The target is U19-ctenitoxin-Pn1a, from a spider of the family Ctenidae.

Target sequence: QWIPGQSCTNADCGEGQCCTGGSYNRHCQSLSDDGKPCQRPNKYDEYKFGCPCKEGLMCQVINYCQKK

Starting nanobody, numbered sequentially along the chain: QVQLVESGGGLVQAGGSLRLSCAASGFTSSINLLRWYRQAPGKEREWVAAIRIVDDITYYADSVKGRFTISRDNAKNTVYLQMNSLKPEDTAVYYCNVRAIGSSSSLREYWGQGTQVTVSA

Predicted complex (target, then binder):
């Protein structure tokens, strides 16, 4: 179970979260809501600049979540 | 479309072993991460182990390192959790969880129905 203040791994965040951040300061963060910044999902499930969008939304070319 | 079916749970004495399976079916999206979670009565669901499908890199919670091993069949979307040296504290319903990338670069998560593991003293 991930604890705030420790770096996360790709796998150990909870439901509806992703592991994101720089190489030293990685943390679990909720998937992005409508209108918020995002990063597109990738096959490695690795993120640096935010999270993928919540289900039902998609991360548009401007890197903000929008309804499909 | 995607269904996750866990199997292999049961009753075992402390010190024993069980092998769980998670079979994924349906071909509407690519699976990128398969995880095992467990939930004991009255507790929150906790992460146990994971395998990243693109490169088979595995991850384990500290509480199970050295006792549990996750693996998969190269030709199938089936993942196994080998649980050795079981303790009563491992008693829980074990769930398979999948992250997949769907159309339009959307992230999807799927959960199985769970399989009960009971470890008696």
């Amino acid at each position: 179970q991930w604890i705030p203040g420790q770096s996360c791994t790709n796998a150990d965040c909870g439901e509806g979260q992703c592991c994101t951040g720089g190489s030293y300061n990685r943390h679990c963060q909720s998937l992005s809501d409508d209108g918020k910044p995002c990063q597109r999902p990738n096959k490695y499930d690795e993120y640096k600049f935010g999270c993928p969008c919540k289900e039902g939304l998609m991360c548009q070319v401007i890197n903000y979540c929008q309804k499909k | 479309q995607v269904q996750l079916v866990e199997s292999g749970g049961g009753l075992v004495q402390a010190g024993g072993s069980l092998r769980l399976s998670c079979a994924a079916s349906g071909f509407t999206s690519s699976i990128n991460l398969l995880r095992w979670y467990r939930q004991a009565p009255g507790k929150e669901r906790e992460w146990v182990a994971a395998i990243r499908i693109v490169d088979d890199i595995t991850y384990y919670a500290d509480s199970v390192k050295g006792r549990f091993t996750i693996s998969r069949d190269n030709a199938k979307n089936t993942v196994y959790l080998q649980m050795n040296s079981l303790k009563p504290e491992d008693t829980a319903v074990y769930y398979c969880n999948v992250r997949a990338i769907g159309s339009s670069s959307s992230l999807r998560e799927y959960w199985g129905q769970g399989t009960q593991v009971t470890v008696s003293a």

All structures here are computed models of the complex, and every binding outcome is a prediction rather than a measurement.

The first variant, L107I, alters a CDR3 leucine that rests against target L31, P41 and P52. It is predicted to be a neutral change, and the starting design remains the parent. Isoleucine keeps both proline contacts but loses L31, while binder E109 comes near the like-charged target E15. Similar size and hydrophobicity probably make the two isomers interchangeable here.

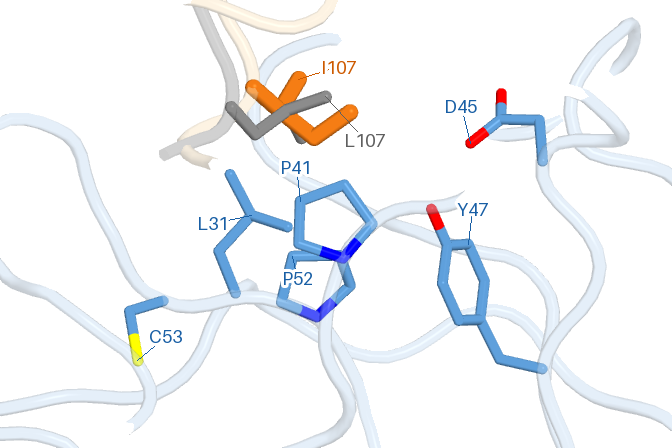
L107I beside target L31, P41 and P52, with the old side chain gray, the new one orange and target residues blue. Dashes in these pictures mark polar contacts in a single prediction; a bond that most other predictions lack is treated as absent in the text.

L107E puts an acid in place of the same leucine, facing the same three nonpolar residues. The predicted change in binding is a large decrease, and the parent is retained. The variant cannot be placed reliably on the target. A carboxylate would probably give up its hydration in this patch with little in return.

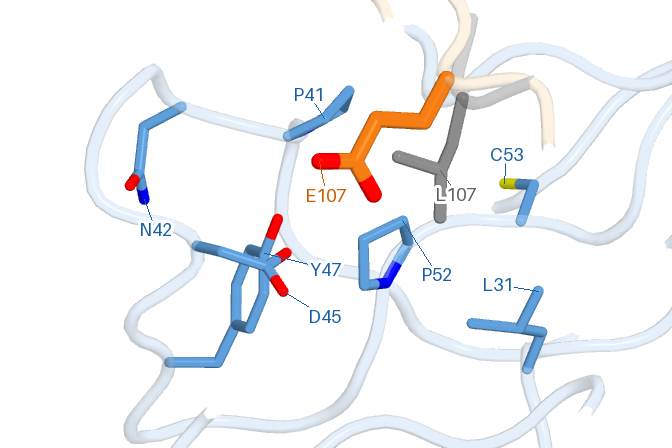
L107E laid onto the parent's pose, near target L31, P41, D45 and P52.

L107T offers that leucine's patch a smaller, uncharged side chain. By the model's reckoning, the variant is a weaker binder than the parent, and it is set aside. Its binding position is also uncertain. Since isoleucine is tolerated, branching is unlikely to be the problem; threonine is probably too short and polar to cover the prolines.

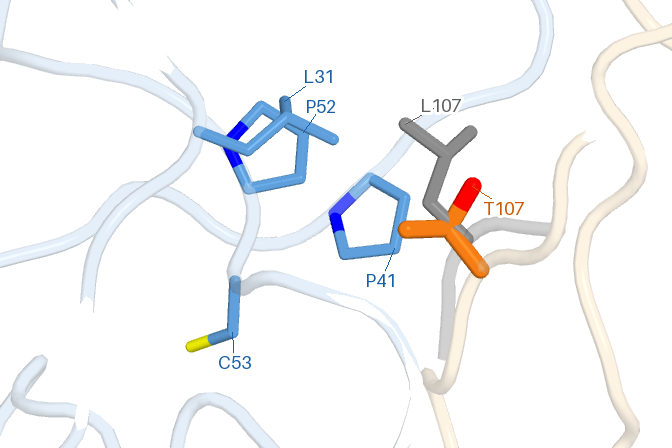
L107T with target L31, P41, P52 and C53.

I101N replaces a CDR3 isoleucine that lies against target P41 and N42. The computed effect is about neutral, so the parent stays. Asparagine only grazes the same two residues, which suggests that close nonpolar packing matters less here than at binder position 107.

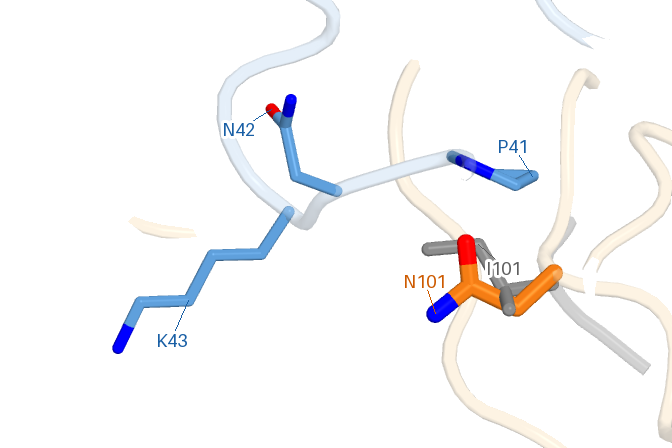
I101N next to target P41, N42 and K43.

N32V/S103D/L107I combines one CDR1 replacement with two in CDR3. Binder N32 hydrogen-bonds to the backbone of target N42 and touches K43, S103 has no persistent contact, and L107 occupies the nonpolar patch. Predicted binding increases, and this variant becomes the parent. V32 trades the hydrogen bond for packing against target K43 and D45, D103 forms a salt bridge with target K68, and I107 retains the prolines. L107I was neutral alone, so the gain may come from the new packing, the charge pair or the combination.

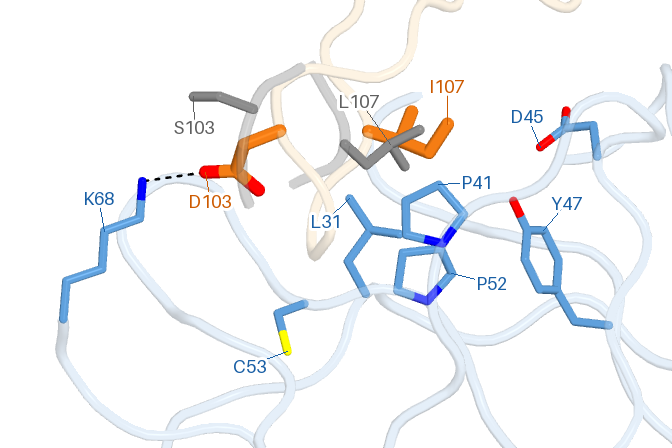
L107I and S103D, with target L31, P41, P52 and K68 among the residues drawn.

E109D shortens a CDR3 glutamate that sits close to target E15, another negative charge. The model rates the variant a stronger binder than the parent, and the replacement is carried forward. D109 rests against E15, and binder R99 gains a hydrogen bond to the backbone of target G14. The charge is unchanged, so the shorter reach probably eases repulsion and lets the loop settle.

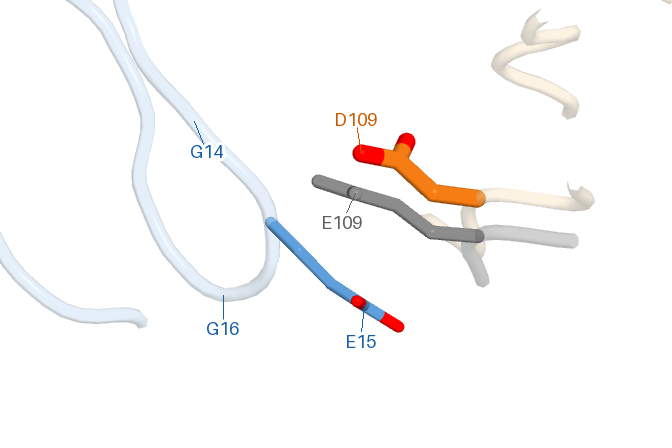
E109D alongside target G14, E15 and G16.

S105L enlarges a CDR3 serine that contacts target M58 and C59, hydrogen-bonds to the C59 backbone, and pairs its own backbone with that of target C53. The replacement is predicted to weaken binding and is dropped. Leucine makes only glancing contact with target R40, P41, M58 and C59, and both hydrogen bonds disappear. Binder I101 gains contact with target N42, but R99 loses its bond to target G14. A small hydroxyl-bearing residue probably lets the loop approach the target backbone more closely.

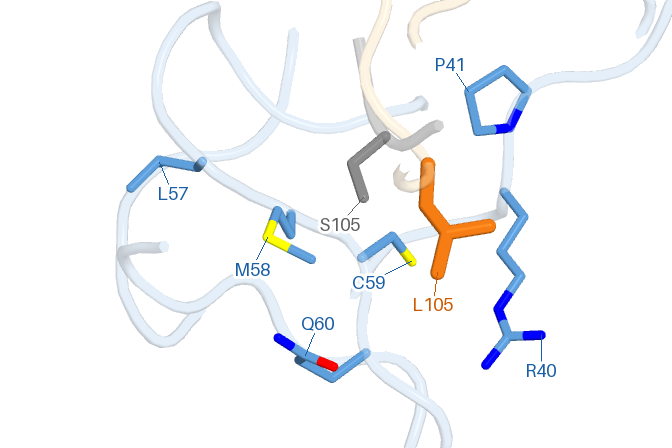
S105L among target R40, P41, M58 and C59.

L33I/D103N/S106N changes three positions. In CDR1, L33 brushes target N10, A11 and D45; in CDR3, D103 pairs with target K68, and S106 lightly contacts target P41, P52, C53 and E55. Computed binding shows a large decrease, and the parent stands. I33 and N106 remain marginal contacts, while uncharged N103 loses the salt bridge. Binder R35, R99 and S105 also lose hydrogen bonds to the backbone of target C13, G14 and C53, respectively. This suggests a shift across the interface that cannot be assigned to any one replacement.

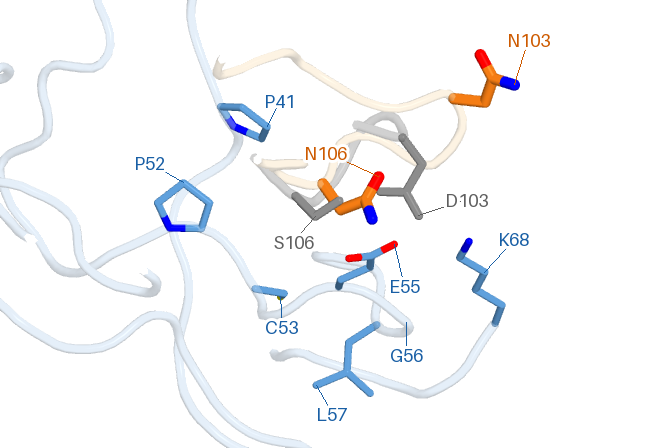
S106N and D103N, shown with target P41, C53, E55 and K68.

R35L removes a CDR1 arginine that hydrogen-bonds to the backbone of target A11 and C13. According to the model, the variant is a much weaker binder than the parent, and it is not kept. No dependable binding arrangement emerges. Leucine has no side-chain donors, so it probably leaves the target's carbonyls without a partner.

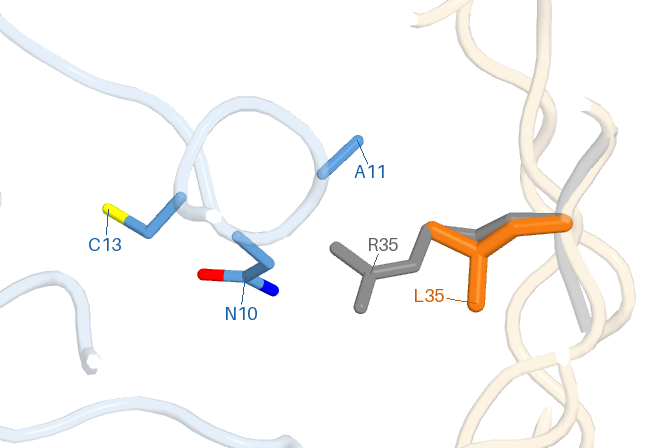
R35L superimposed on the parent's pose, beside target N10, A11 and C13.

G102Y adds an aromatic side chain to a CDR3 glycine that has no lasting target contact. It is predicted to improve binding, and the variant becomes the parent. Y102 lies against target E55, and neighboring binder I101 gains contact with target N42. The ring probably covers unused surface, and replacing glycine may also steady the loop.

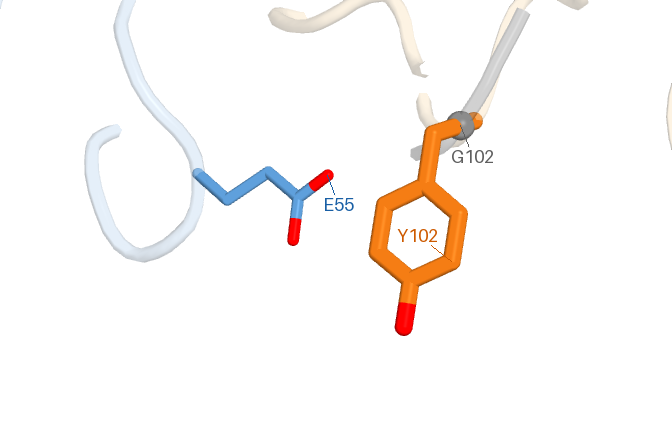
G102Y next to target E55.

R108F replaces the CDR3 arginine that forms a salt bridge with target E55. The expected change in binding is a decrease, so arginine is retained. Phenylalanine still touches E55, but without charge pairing, and binder S106 loses its contact with that glutamate. Binder L33 gains packing against target A11 and D45, and Y37 a bond to the target C13 backbone. These apparently do not make up for the salt bridge.

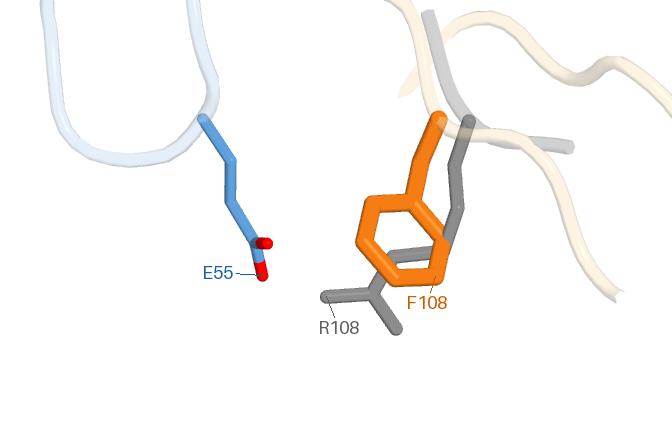
R108F with target E55.

T58I alters a CDR2 threonine that makes no consistent contact with the target. In the model, the variant binds about as well as the parent, which is left unchanged. Isoleucine does not engage the target either, which probably explains the lack of effect.

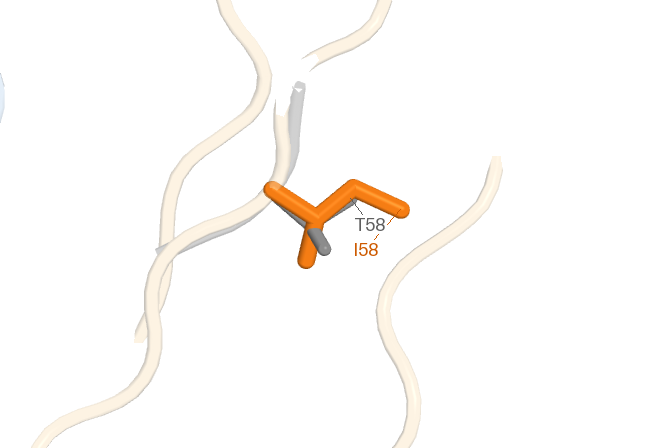
T58I, with no target residue close enough to be drawn.

S30E/T58I/A100S changes one residue in each CDR, none of them in regular contact with the target. The set is predicted to be neutral and is not adopted. E30 skims target K43 without forming a salt bridge, while I58 and S100 remain unengaged. Placing an opposite charge loosely at the rim appears to add little.

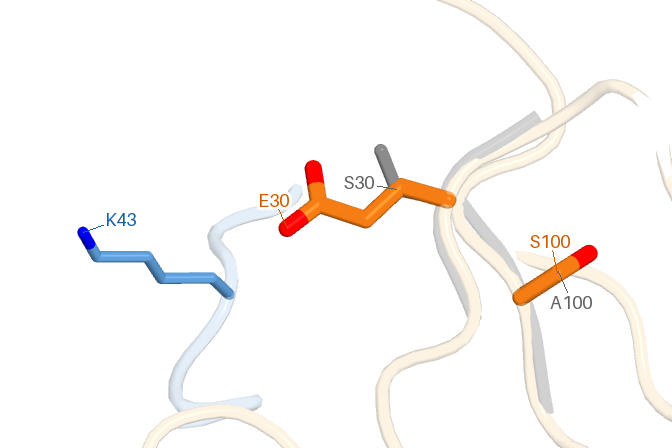
S30E and A100S, with target K43.

R99F exchanges a CDR3 arginine that hydrogen-bonds to the backbone of target G14 and Q17 and forms a salt bridge with target D45. The prediction is a large decrease in binding, and the parent is kept. The model finds no trustworthy placement for the variant. Arginine links two separate stretches of the target, and a phenyl ring, with neither charge nor donors, probably cannot stand in for it.

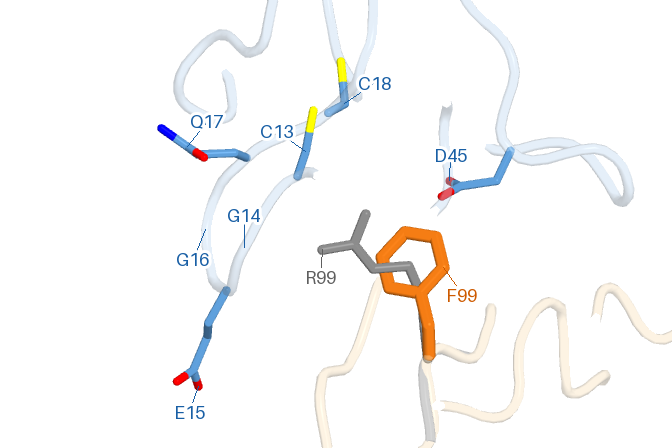
R99F overlaid on the parent's pose, near target G14, Q17 and D45.

V54I/S105I/D109G alters CDR2 V54, which rests on target K43 and Y44, along with S105 at target C53, M58 and C59, and D109 at target E15. By the model's estimate, the variant is a weaker binder than the parent, and it goes no further. I54 keeps the valine's contacts. I105 touches target R40, M58 and C59 and pairs its backbone with C59 instead of C53, while G109 hardly reaches the target. Binder Y102 and S106 both lose contact with target E55. Bulk at position 105 is a plausible cause, given S105L, but its effect is not isolated here.

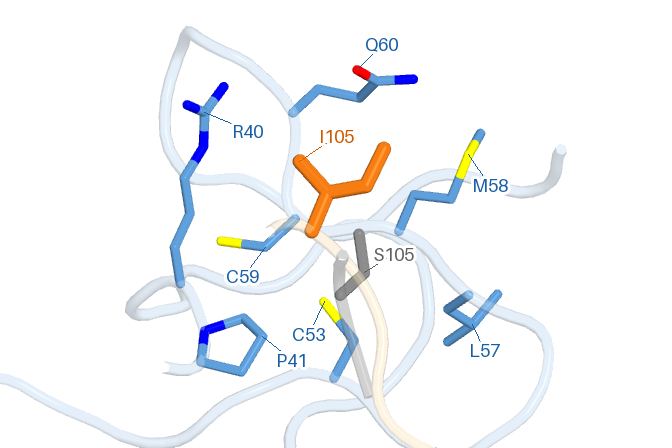
S105I amid target R40, C53, M58 and C59.

S105R, made alone, puts a long, positive side chain in place of the serine bonded to target C53 and C59. It is predicted to weaken binding greatly and is discarded. Arginine touches target M58, hydrogen-bonds to Q60 and pairs its backbone with C59, but it lies near the positive target R40. The C53 bond is lost, as are the links from binder R35 to target C13, R99 to G14 and Y102 to E55. Charge repulsion probably compounds the poor fit of larger residues here.

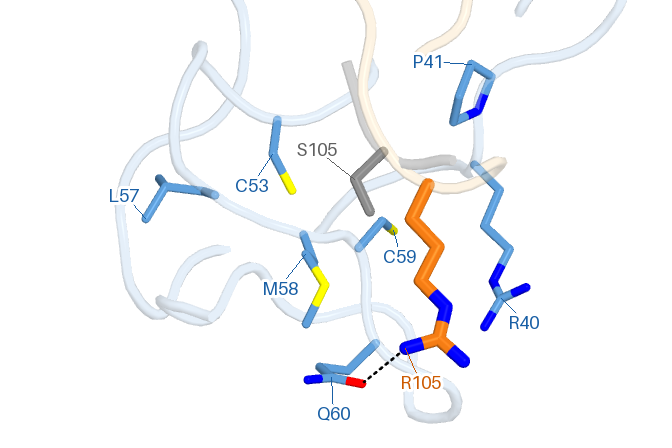
S105R with target R40, M58, C59 and Q60.

R52Y replaces a CDR2 arginine that lies against target Y44, hydrogen-bonds to its backbone and forms a salt bridge with target E46. Modeled binding undergoes a large decrease, and the parent is unchanged. Tyrosine contacts target N10 instead. Binder R35 also loses its bond to target A11, and framework W47 its contact with target D12. The arginine's reach and charge probably help hold the neighboring contacts in position.

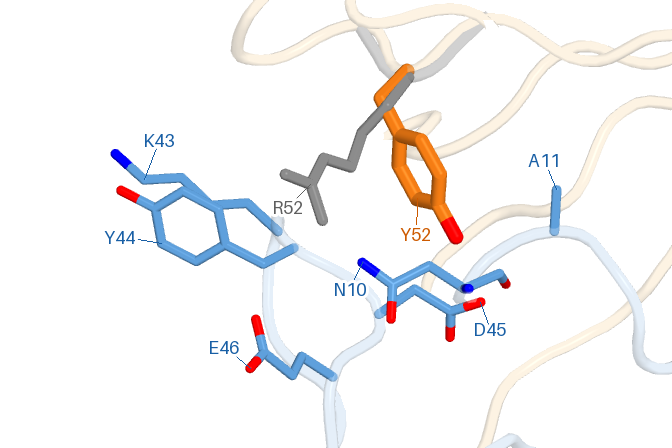
R52Y near target N10, Y44 and E46.

The best design overall carries N32V/G102Y/S103D/L107I/E109D. It is predicted to bind far better than the starting nanobody, and its interface is modeled with confidence.

Final sequence: QVQLVESGGGLVQAGGSLRLSCAASGFTSSIVLLRWYRQAPGKEREWVAAIRIVDDITYYADSVKGRFTISRDNAKNTVYLQMNSLKPEDTAVYYCNVRAIYDSSSIRDYWGQGTQVTVSA

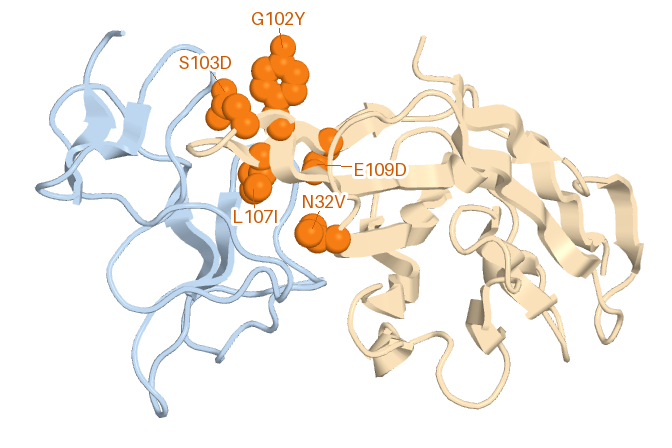
The whole final complex, with the target pale blue, the binder pale orange and side chains that differ from the start as orange spheres.

Against this target, the predictions favor a binder anchored by arginines that meet backbone carbonyls and acidic side chains. Binder R35 engages target A11 and C13, R52 engages Y44 and E46, and R99 engages G14, Q17 and D45, with R108 adding a salt bridge to E55. Each aliphatic or aromatic replacement tried at these positions lowers predicted binding.

The models also favor leucine or isoleucine at binder position 107, over target L31, P41 and P52, and a small serine at 105, against the backbone of target C53 and C59. Tyrosine is preferred to glycine at 102, beside target E55, and aspartate to glutamate at 109, beside target E15. Binder V32 and D103 are supported only as part of a combination, and the D103 salt bridge is not among the final model's contacts. Binder positions 30, 58, 100 and 101 appear tolerant of the replacements tried. The predictions argue against removing the anchoring arginines, placing polar or acidic residues at 107, and adding bulk at 105, especially with a positive charge near target R40.